# Mutants of a minibinder against AlkB

The target is the alpha-ketoglutarate-dependent dioxygenase AlkB from Pseudomonadota.

Target sequence: MTGDLFADIEPGQSWREELAAGAVVLRRYALPWDEALFAALGVLTDKAPFRHMVTPGGFDMSVAMSNCGRLGWVTDRSGYRYDTHDPQTGLPWPAMPTAFVEMARSAADAAGFSGFAPDACLINRYAPGAKLSLHQDKDELDLAAPIVSVSLGVPATFLFGGCQRADKCARVPLAHGDVVVWGGPARLRYHGVLPIKAAHHPATGSHRINLTFRKVR

Starting binder sequence: QEPDLDDMDWEIFDFLLEVYAKEIRKQQGIDDDDDEEAFDDEYIDKFIDDLLDNPEFREFIKEIFNEKIDMDFEEFLRYVRAERDERR

In silico complex, binder last:
């Protein structure tokens, strides 16, 4: 293969990059859902507004969060948990929109994980300087199900490490429309997000939006 | 669904590490924008040692900690000591 093949890439094309066994980046994969995702986000955040949750140690997280689906991820001084109700509003989390389910299942299928049926979607909003420390997603009952992570808005550097915290991390640039899927041997890999640099996107202004789809139960 | 409460609060740790890095650059007269810097193990070890073994630096961090974080500072330091022991 010559380098000329990359000179012929059409605008809007999607492609796959392998991060590790069981982990891929689907570049630009969410772009066909772009308008539907943002329309749904507006409705969701009216019902369950973004909020800065508090870690068990009492630190206000720099990432603002909300949820949709049967279960939402929450944190406070008593710990981390999945909850059917938004503790801020006292109401169930908003239902997961059809476009969210379709996009997440499609991305998981493209990554080699058939039949993904998420019951939770964590919605993260990063302002400039916001970050998410290195962590594992290990509080789900069925670890055979993958994680599907969708990036919208301004770019970020995603850290993708190994199964031990001390393992070296790859630095993965993520841009609007990129989807990361990890499962199988990669399901318990540590990951995080470096502080967001100041930038601009027509749909989100200075913000990055991340949608993290999980099958919790 | 039970949280793992044995782990250090790494959001707190990483926040303080960024404070440390900014202060070191300020003292060296460096004002480059290094937002994407990932800290290697040697740098993290130096931060831990300064926090645990340098009373002047510890007091500086304690003031920031108490302003921003609703946790007992000495309890946080116990986690940092355990982390240093594990890394050594």
């Amino acid at each position: 293969m010559t380098g000329d093949l990359f000179a012929d890439i059409e605008p809007g094309q999607s492609w796959r990059e392998e991060l590790a066994a069981g982990a891929v980046v689907l570049r630009r994969y969410a772009l066909p859902w772009d308008e539907a995702l943002f329309a749904a986000l507006g409705v969701l955040t009216d019902k369950a507004p973004f909020r800065h949750m508090v870690t068990p140690g009492g630190f206000d997280m720099s990432v603002a969060m909300s949820n949709c689906g049967r279960l939402g991820w929450v944190t406070d001084r008593s710990g981390y948990r999945y909850d059917t109700h938004d503790p801020q509003t006292g109401l169930p989390w908003p239902a997961m929109p059809t476009a969210f389910v379709e996009m997440a299942r499609s991305a998981a299928d493209a990554a080699g994980f058939s039949g993904f049926a998420p019951d939770a979607c964590l919605i993260n909003r990063y302002a400039p300087g916001a970050k998410l420390s290195l962590h594992q997603d290990k509080d789900e009952l069925d670890l055979a199900a993958p994680i599907v992570s969708v990036s919208l808005g301004v770019p970020a550097t995603f850290l993708f490490g190994g199964c031990q915290r001390a393992d070296k991390c790859a630095r993965v640039p993520l841009a609007h429309g990129d989807v990361v899927v990890w499962g199988g041997p990669a399901r318990l890999r540590y990951h995080g997000v470096l502080p967001i640099k100041a930038a601009h996107h027509p749909a989100t202004g200075s913000h990055r939006i991340n949608l993290t789809f999980r099958k919790v139960r | 669904q039970e949280p793992d409460l044995d782990d250090m609060d790494w959001e707190i740790f990483d926040f303080l590490l960024e404070v440390y890095a900014k202060e070191i650059r300020k003292q060296q007269g460096i004002d480059d924008d290094d937002d994407e810097e990932a800290f290697d193990d040697e740098y993290i070890d130096k931060f831990i040692d300064d926090l645990l073994d340098n009373p002047e630096f510890r007091e500086f961090i304690k003031e920031i900690f108490n302003e921003k974080i609703d946790m007992d500072f000495e309890e946080f330091l116990r986690y940092v000591r355990a982390e240093r022991d594990e890394r050594r």

Nothing here is measured in a lab: structures and mutation effects alike are computed predictions.

## 1. Asp14→Val

In the starting design, the first incumbent, Asp14 sits on helix 1 and hydrogen-bonds to the target's Ser133. With valine there, the binder is predicted to bind far more weakly, and the mutation is dropped. The model cannot place this mutant reliably. Valine's side chain cannot hydrogen-bond to a serine, which probably accounts for the loss.

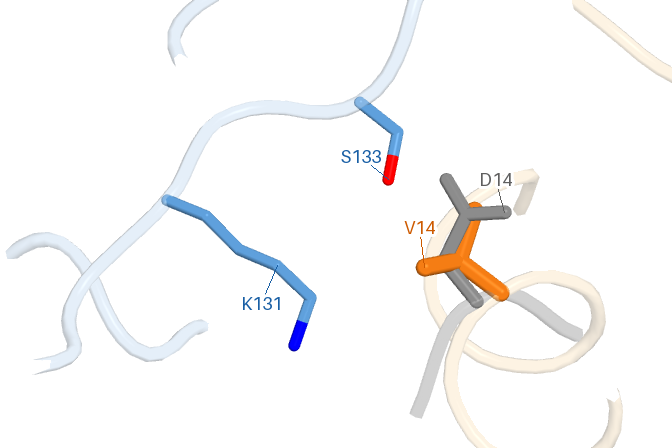
Asp14→Val, with the old side chain in gray, the new one in orange and target residues Lys131 and Ser133 in blue. In every panel, a dashed line is a polar contact in that particular model; the discussion ignores those that don't recur across predictions.

## 2. Glu11→Met

Glu11, on binder helix 1, lies against the target's Thr55, Phe59, Met61 and Ser133, forms a salt bridge with Lys131, and hydrogen-bonds to the side chain and backbone of Ser133. Predicted affinity decreases sharply with methionine, so the incumbent stays. No dependable binding mode emerges. Methionine could fill a similar space, which suggests that the carboxylate is what this site needs.

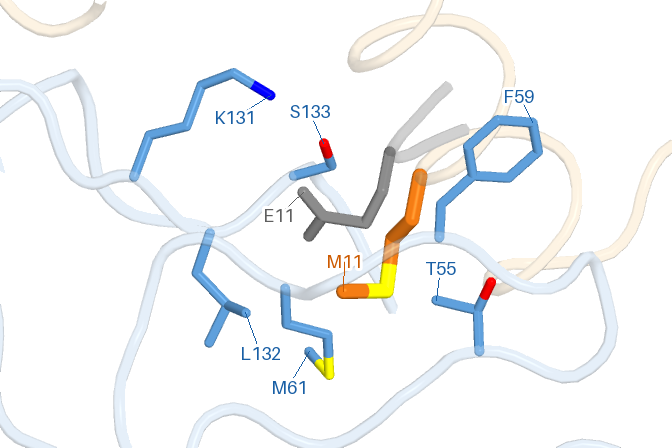
Glu11→Met among target residues Thr55, Phe59, Met61, Lys131 and Ser133.

## 3. Asp9→Thr

Asp9, in the binder loop before helix 1, hydrogen-bonds to the target's Thr55 and to the backbone of its Gly57. The threonine mutant is much less likely to bind, by the model, and is set aside. Its position on the target is uncertain. Threonine is polar, but its hydroxyl may lack the reach and charge to replace aspartate.

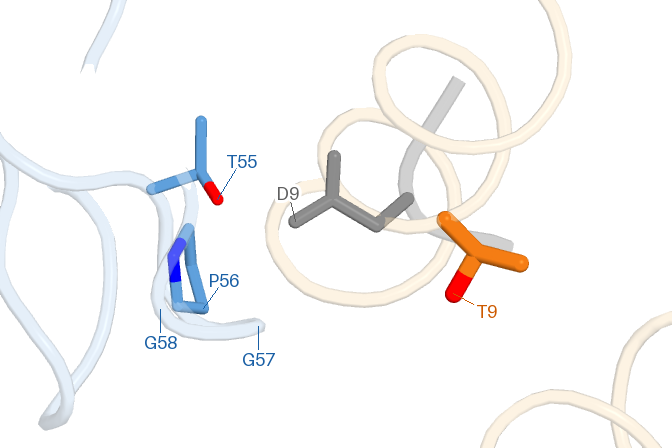
Asp9→Thr laid onto the incumbent's pose, beside target residues Thr55 to Gly58.

## 4. Ala38→Leu

Ala38, on binder helix 2, only grazes the target's Arg171. Leucine leaves predicted affinity about the same and is not carried forward. It brushes the target's Leu159 and Arg171, while binder Asp35 gains contact with target Pro195. The position seems too peripheral for a larger hydrophobic side chain to bury much surface.

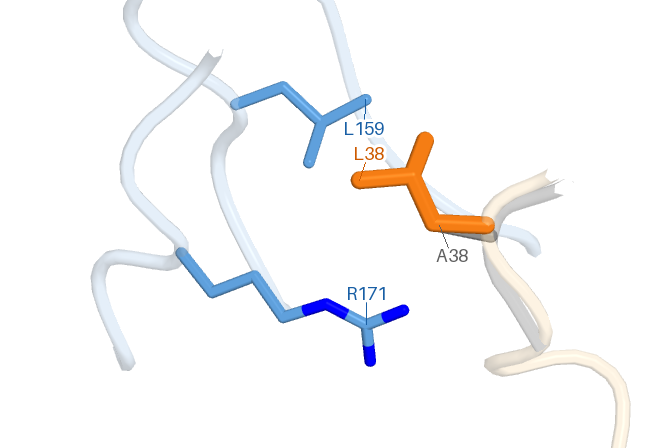
Ala38→Leu near target residues Leu159 and Arg171.

## 5. Asp9→Met

Methionine replaces the binder aspartate that hydrogen-bonds to the target's Thr55 and Gly57. This is expected to hurt badly, and Asp9 stays. The modelled complex is too uncertain to read contacts from. Since neither a small polar residue nor a long nonpolar one serves, this target loop probably favors a compact, charged hydrogen-bond acceptor.

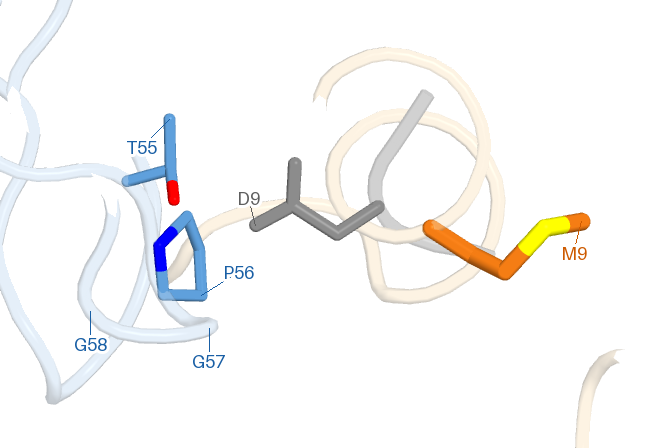
Asp9→Met overlaid on the incumbent's pose, with target residues Thr55 to Gly58.

## 6. Gln1→Ile + Glu11→Lys + Glu18→Asn

The binder's Gln1 has no steady target contact, while on helix 1 Glu11 bonds to the target's Lys131 and Ser133, and Glu18 rests against that same lysine. Predicted affinity decreases steeply, and all three mutations are dropped. The model finds no convincing placement. Putting a positive charge at position 11, next to target Lys131, is the likeliest cause, though the mutations are not separated here.

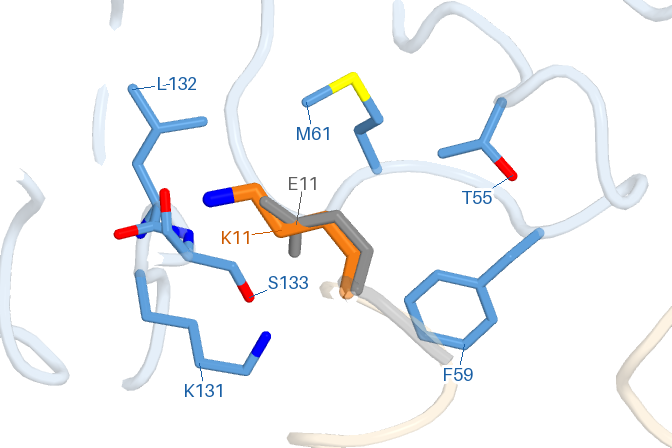
Glu11→Lys laid onto the incumbent's pose, with target residues including Phe59, Lys131 and Ser133.

## 7. Asp14→Leu

Leucine takes the place of the helix 1 aspartate that hydrogen-bonds to target Ser133. By the model, this mutant is far less likely to bind, and the incumbent stands. No trustworthy contacts can be assigned. Leucine suits a helix better than valine does, so their shared result points to the missing polar group more than to helix stability.

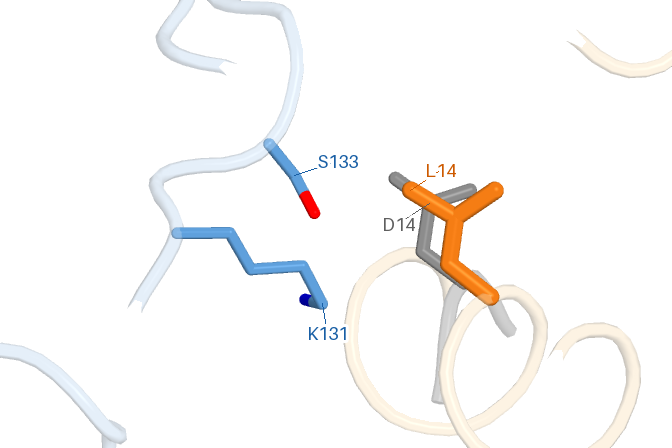
Asp14→Leu overlaid on the incumbent's pose, beside target residues Lys131 and Ser133.

## 8. Tyr43→Leu

Tyr43, on binder helix 3, makes no lasting contact with the target. The leucine mutant is predicted to bind more tightly and becomes the incumbent. Leu43 has no steady target contact either, so the contacts do not explain the gain. An effect on the binder's own fold is possible.

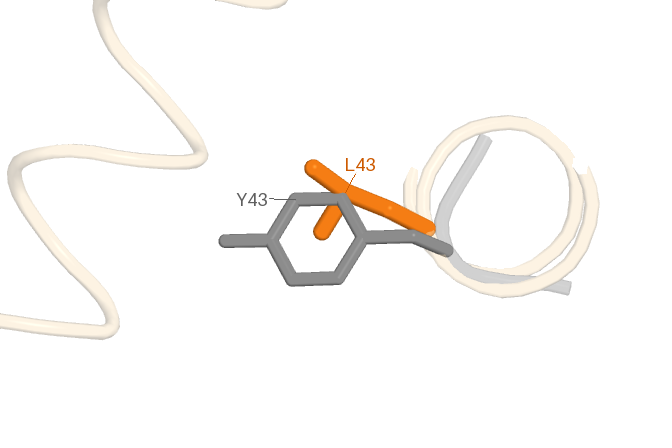
Tyr43→Leu, with no target residue close enough to draw.

## 9. Asp40→Glu

Asp40 lies in the loop between binder helices 2 and 3, without a steady partner on the target. Lengthening it to glutamate is expected to help, and the mutation joins Leu43 in the incumbent.

Glu40 forms a salt bridge with target Arg171, probably because the extra methylene brings its charge within reach. Elsewhere, binder Glu36 picks up a salt bridge to that arginine and regains a hydrogen bond to target Thr157 seen in the starting design. Binder Asp14 settles against target Lys131, while binder Met71 eases away from target Gly57.

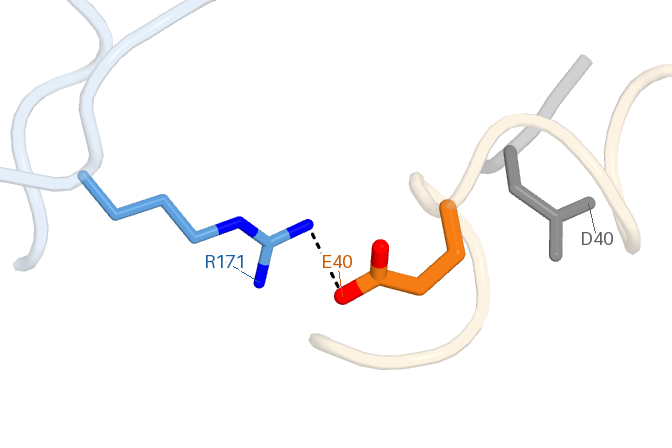
Asp40→Glu beside target residue Arg171.

## 10. Asp35→Ser

In the incumbent, Asp35 on helix 2 rests against the target's Pro195. The serine mutant is predicted to bind about as tightly, so aspartate is retained. Serine touches the same proline, suggesting that this contact does not depend on a negative charge.

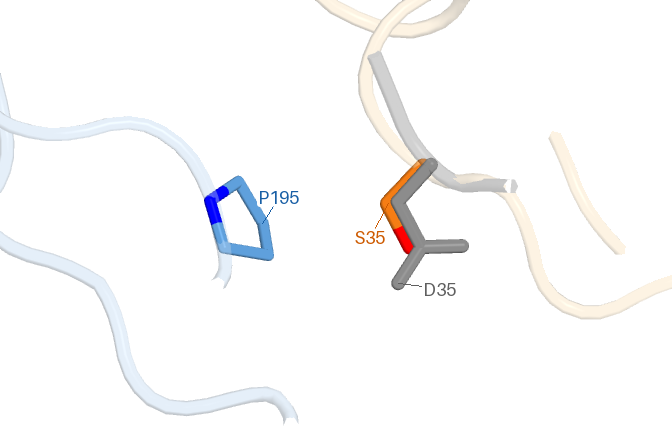
Asp35→Ser beside target residue Pro195.

## 11. Ile69→Trp

Ile69, in a binder loop, lies against the target's Phe59. Tryptophan brings a large decrease in predicted affinity and is not kept. It contacts target Gly58 and Phe59, but binder helix 1 pays a price: Trp10 loses its backbone hydrogen bond to target Ser133, Glu11 its contact with target Met61, and Asp14 its contact with target Lys131. The bulky ring may lever that helix out of position.

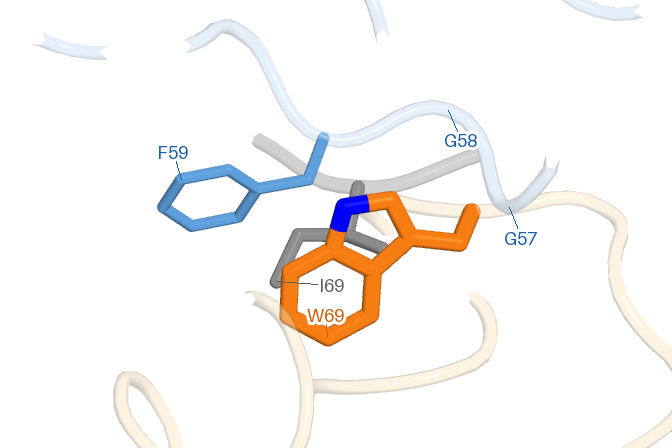
Ile69→Trp with target residues Gly57, Gly58 and Phe59.

## 12. Glu11→Met + Phe13→Ile + Gln27→Glu

All three positions are on binder helix 1, and only Glu11, bonded to the target's Lys131 and Ser133, is steadily at the interface. The combination is expected to hurt severely, and the incumbent is unchanged. The model settles on no reliable complex. Glu11→Met alone has a similar effect in mutant 2, so it could explain this result without the other two.

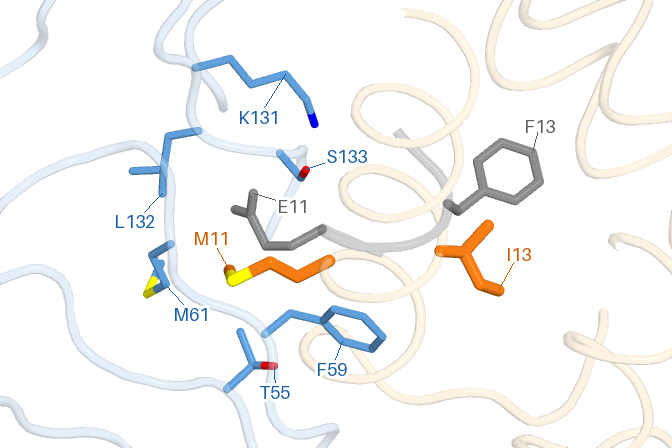
Glu11→Met + Phe13→Ile with target residues including Thr55, Phe59, Lys131 and Ser133.

## 13. Met71→Leu

Met71, in the same binder loop as Ile69, only skims the target's Gly57 in the incumbent. Predicted affinity increases with leucine, and this mutant takes over.

Leu71 sits properly against target Gly57, as binder Ile69 now does too. Binder Lys68 reaches target Phe59, and binder Asp6 hydrogen-bonds to target Tyr190. In exchange, target Gly57 loses its hydrogen bond with binder Asp9 and its contact with binder Ile12, and the backbone of binder Asp70 lets go of target Arg77. Leucine, less flexible than methionine, may seat the loop better on the backbone that glycine leaves exposed.

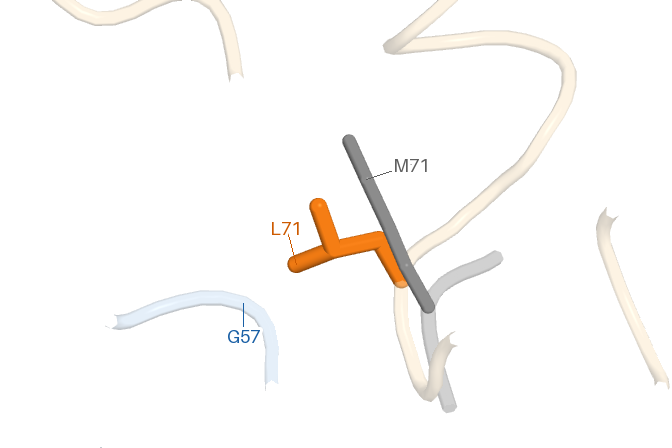
Met71→Leu beside target residue Gly57.

## 14. Phe15→Tyr + Glu18→Leu + Glu36→Gln

On binder helix 1, Phe15 touches target Phe59 and Glu18 touches target Lys131. Glu36, on helix 2, lies against the target's Thr157, Leu194 and Lys197, with a hydrogen bond to Thr157 and a salt bridge to Arg171. The triple mutant is more likely to bind, by the model, and all three mutations are carried forward.

Tyr15 keeps the contact with target Phe59, and Leu18 spans target Lys131 and Pro195. Gln36 gives up the salt bridge but keeps the hydrogen bond to target Thr157 and adds one to the backbone of target Pro195. Leucine plausibly suits the nonpolar proline ring, and an amide can donate a hydrogen bond to a backbone carbonyl where a carboxylate cannot. No single mutation can be credited.

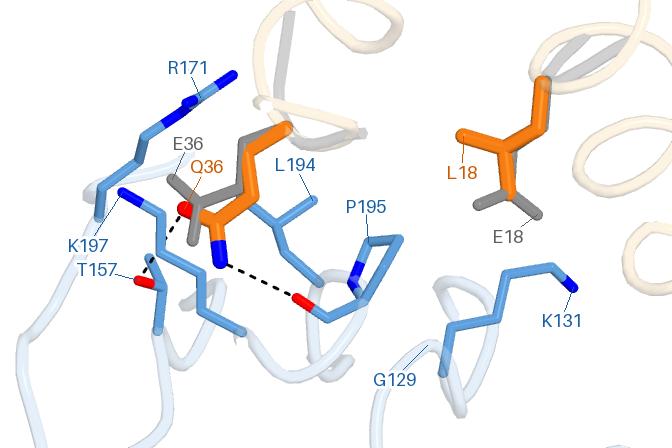
Glu18→Leu + Glu36→Gln with target residues including Lys131, Thr157, Arg171 and Pro195.

## 15. Asp14→Phe + Gln36→Met + Asp41→Asn

Binder Asp14 contacts the target's Lys131 and Ser133, binder Gln36 hydrogen-bonds to the target's Thr157 and Pro195, and Asp41 on helix 3 has no regular target partner. This mutant is predicted to bind much more weakly and is discarded. Its binding mode is unresolved. Earlier mutants make the loss of Asp14 a sufficient explanation, although removing the Gln36 amide may add to it.

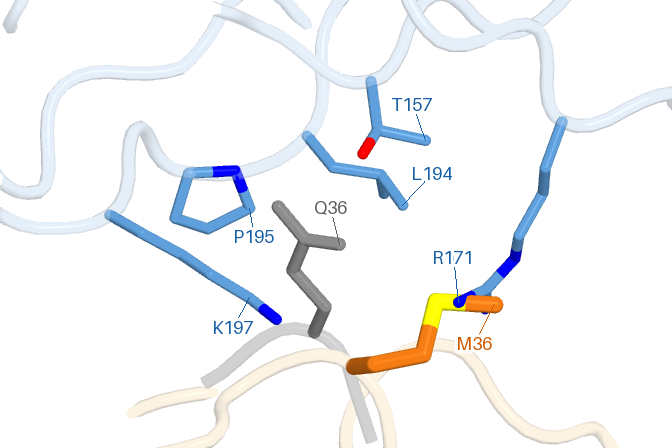
Gln36→Met laid onto the incumbent's pose, with target residues including Thr157, Leu194, Pro195 and Lys197.

## 16. Trp10→Glu

Trp10, at the start of binder helix 1, leans on the target's Arg165 and hydrogen-bonds through its backbone to target Ser133. Predicted affinity decreases greatly with glutamate, so tryptophan remains. The model gives no clear docking. Although glutamate could in principle pair with arginine, a broad aromatic surface appears to matter more here.

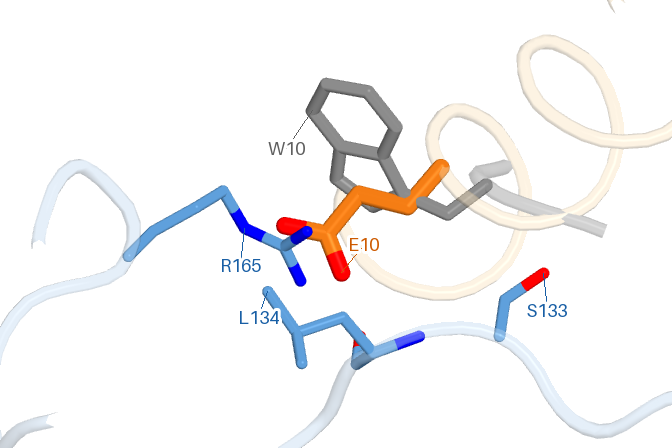
Trp10→Glu overlaid on the incumbent's pose, with target residues Ser133, Leu134 and Arg165.

## 17. Glu42→Asp

Glu42, on binder helix 3, has no consistent contact with the target. Aspartate is expected neither to help nor to hurt, and the incumbent stays. Asp42 finds no target partner either, and keeping the same charge away from the interface probably changes little.

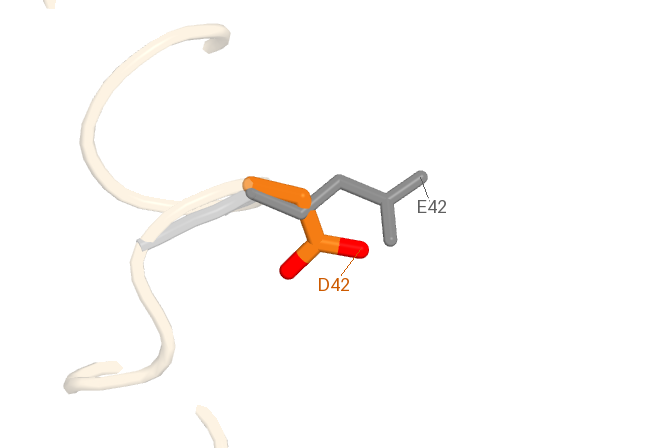
Glu42→Asp, with no target residue near enough to show.

## The best design and what the target wants

The best design is mutant 14, which differs from the start by Phe15→Tyr + Glu18→Leu + Glu36→Gln + Asp40→Glu + Tyr43→Leu + Met71→Leu. It is predicted to bind far more tightly than the start, and its interface is modelled with confidence.

Final binder sequence: QEPDLDDMDWEIFDYLLLVYAKEIRKQQGIDDDDDQEAFEDELIDKFIDDLLDNPEFREFIKEIFNEKIDLDFEEFLRYVRAERDERR

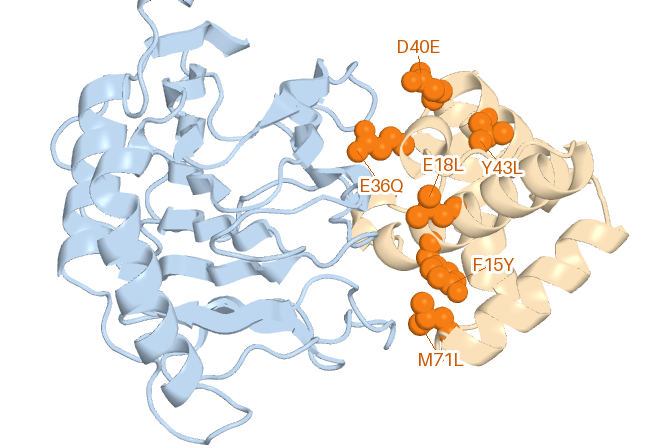
The whole final complex, with the target in pale blue, the binder in pale orange and side chains that differ from the start as orange spheres.

The predictions favor an interface carried by the start of binder helix 1 and the loop before it. They call for Asp9 facing target Thr55, an aromatic Trp10 against target Arg165, and the carboxylates of Glu11 and Asp14 beside target Lys131 and Ser133. Around the target's Gly57 and Phe59, they favor medium-sized aliphatic side chains at binder positions 69 and 71, alongside an aromatic ring at 15.

At a second patch, the model prefers glutamate at binder position 40, long enough to reach target Arg171. Binder Leu18 and Gln36, both meeting target Pro195, are favored as a set with Tyr15. Binder Leu43 is favored without any steady target contact, and the mutations tried at 35, 38 and 42 make little difference.

The changes to avoid, by these predictions, are removing the carboxylate at binder position 9, 11 or 14, trading the ring at 10 for an acid, and putting a residue as bulky as tryptophan at 69.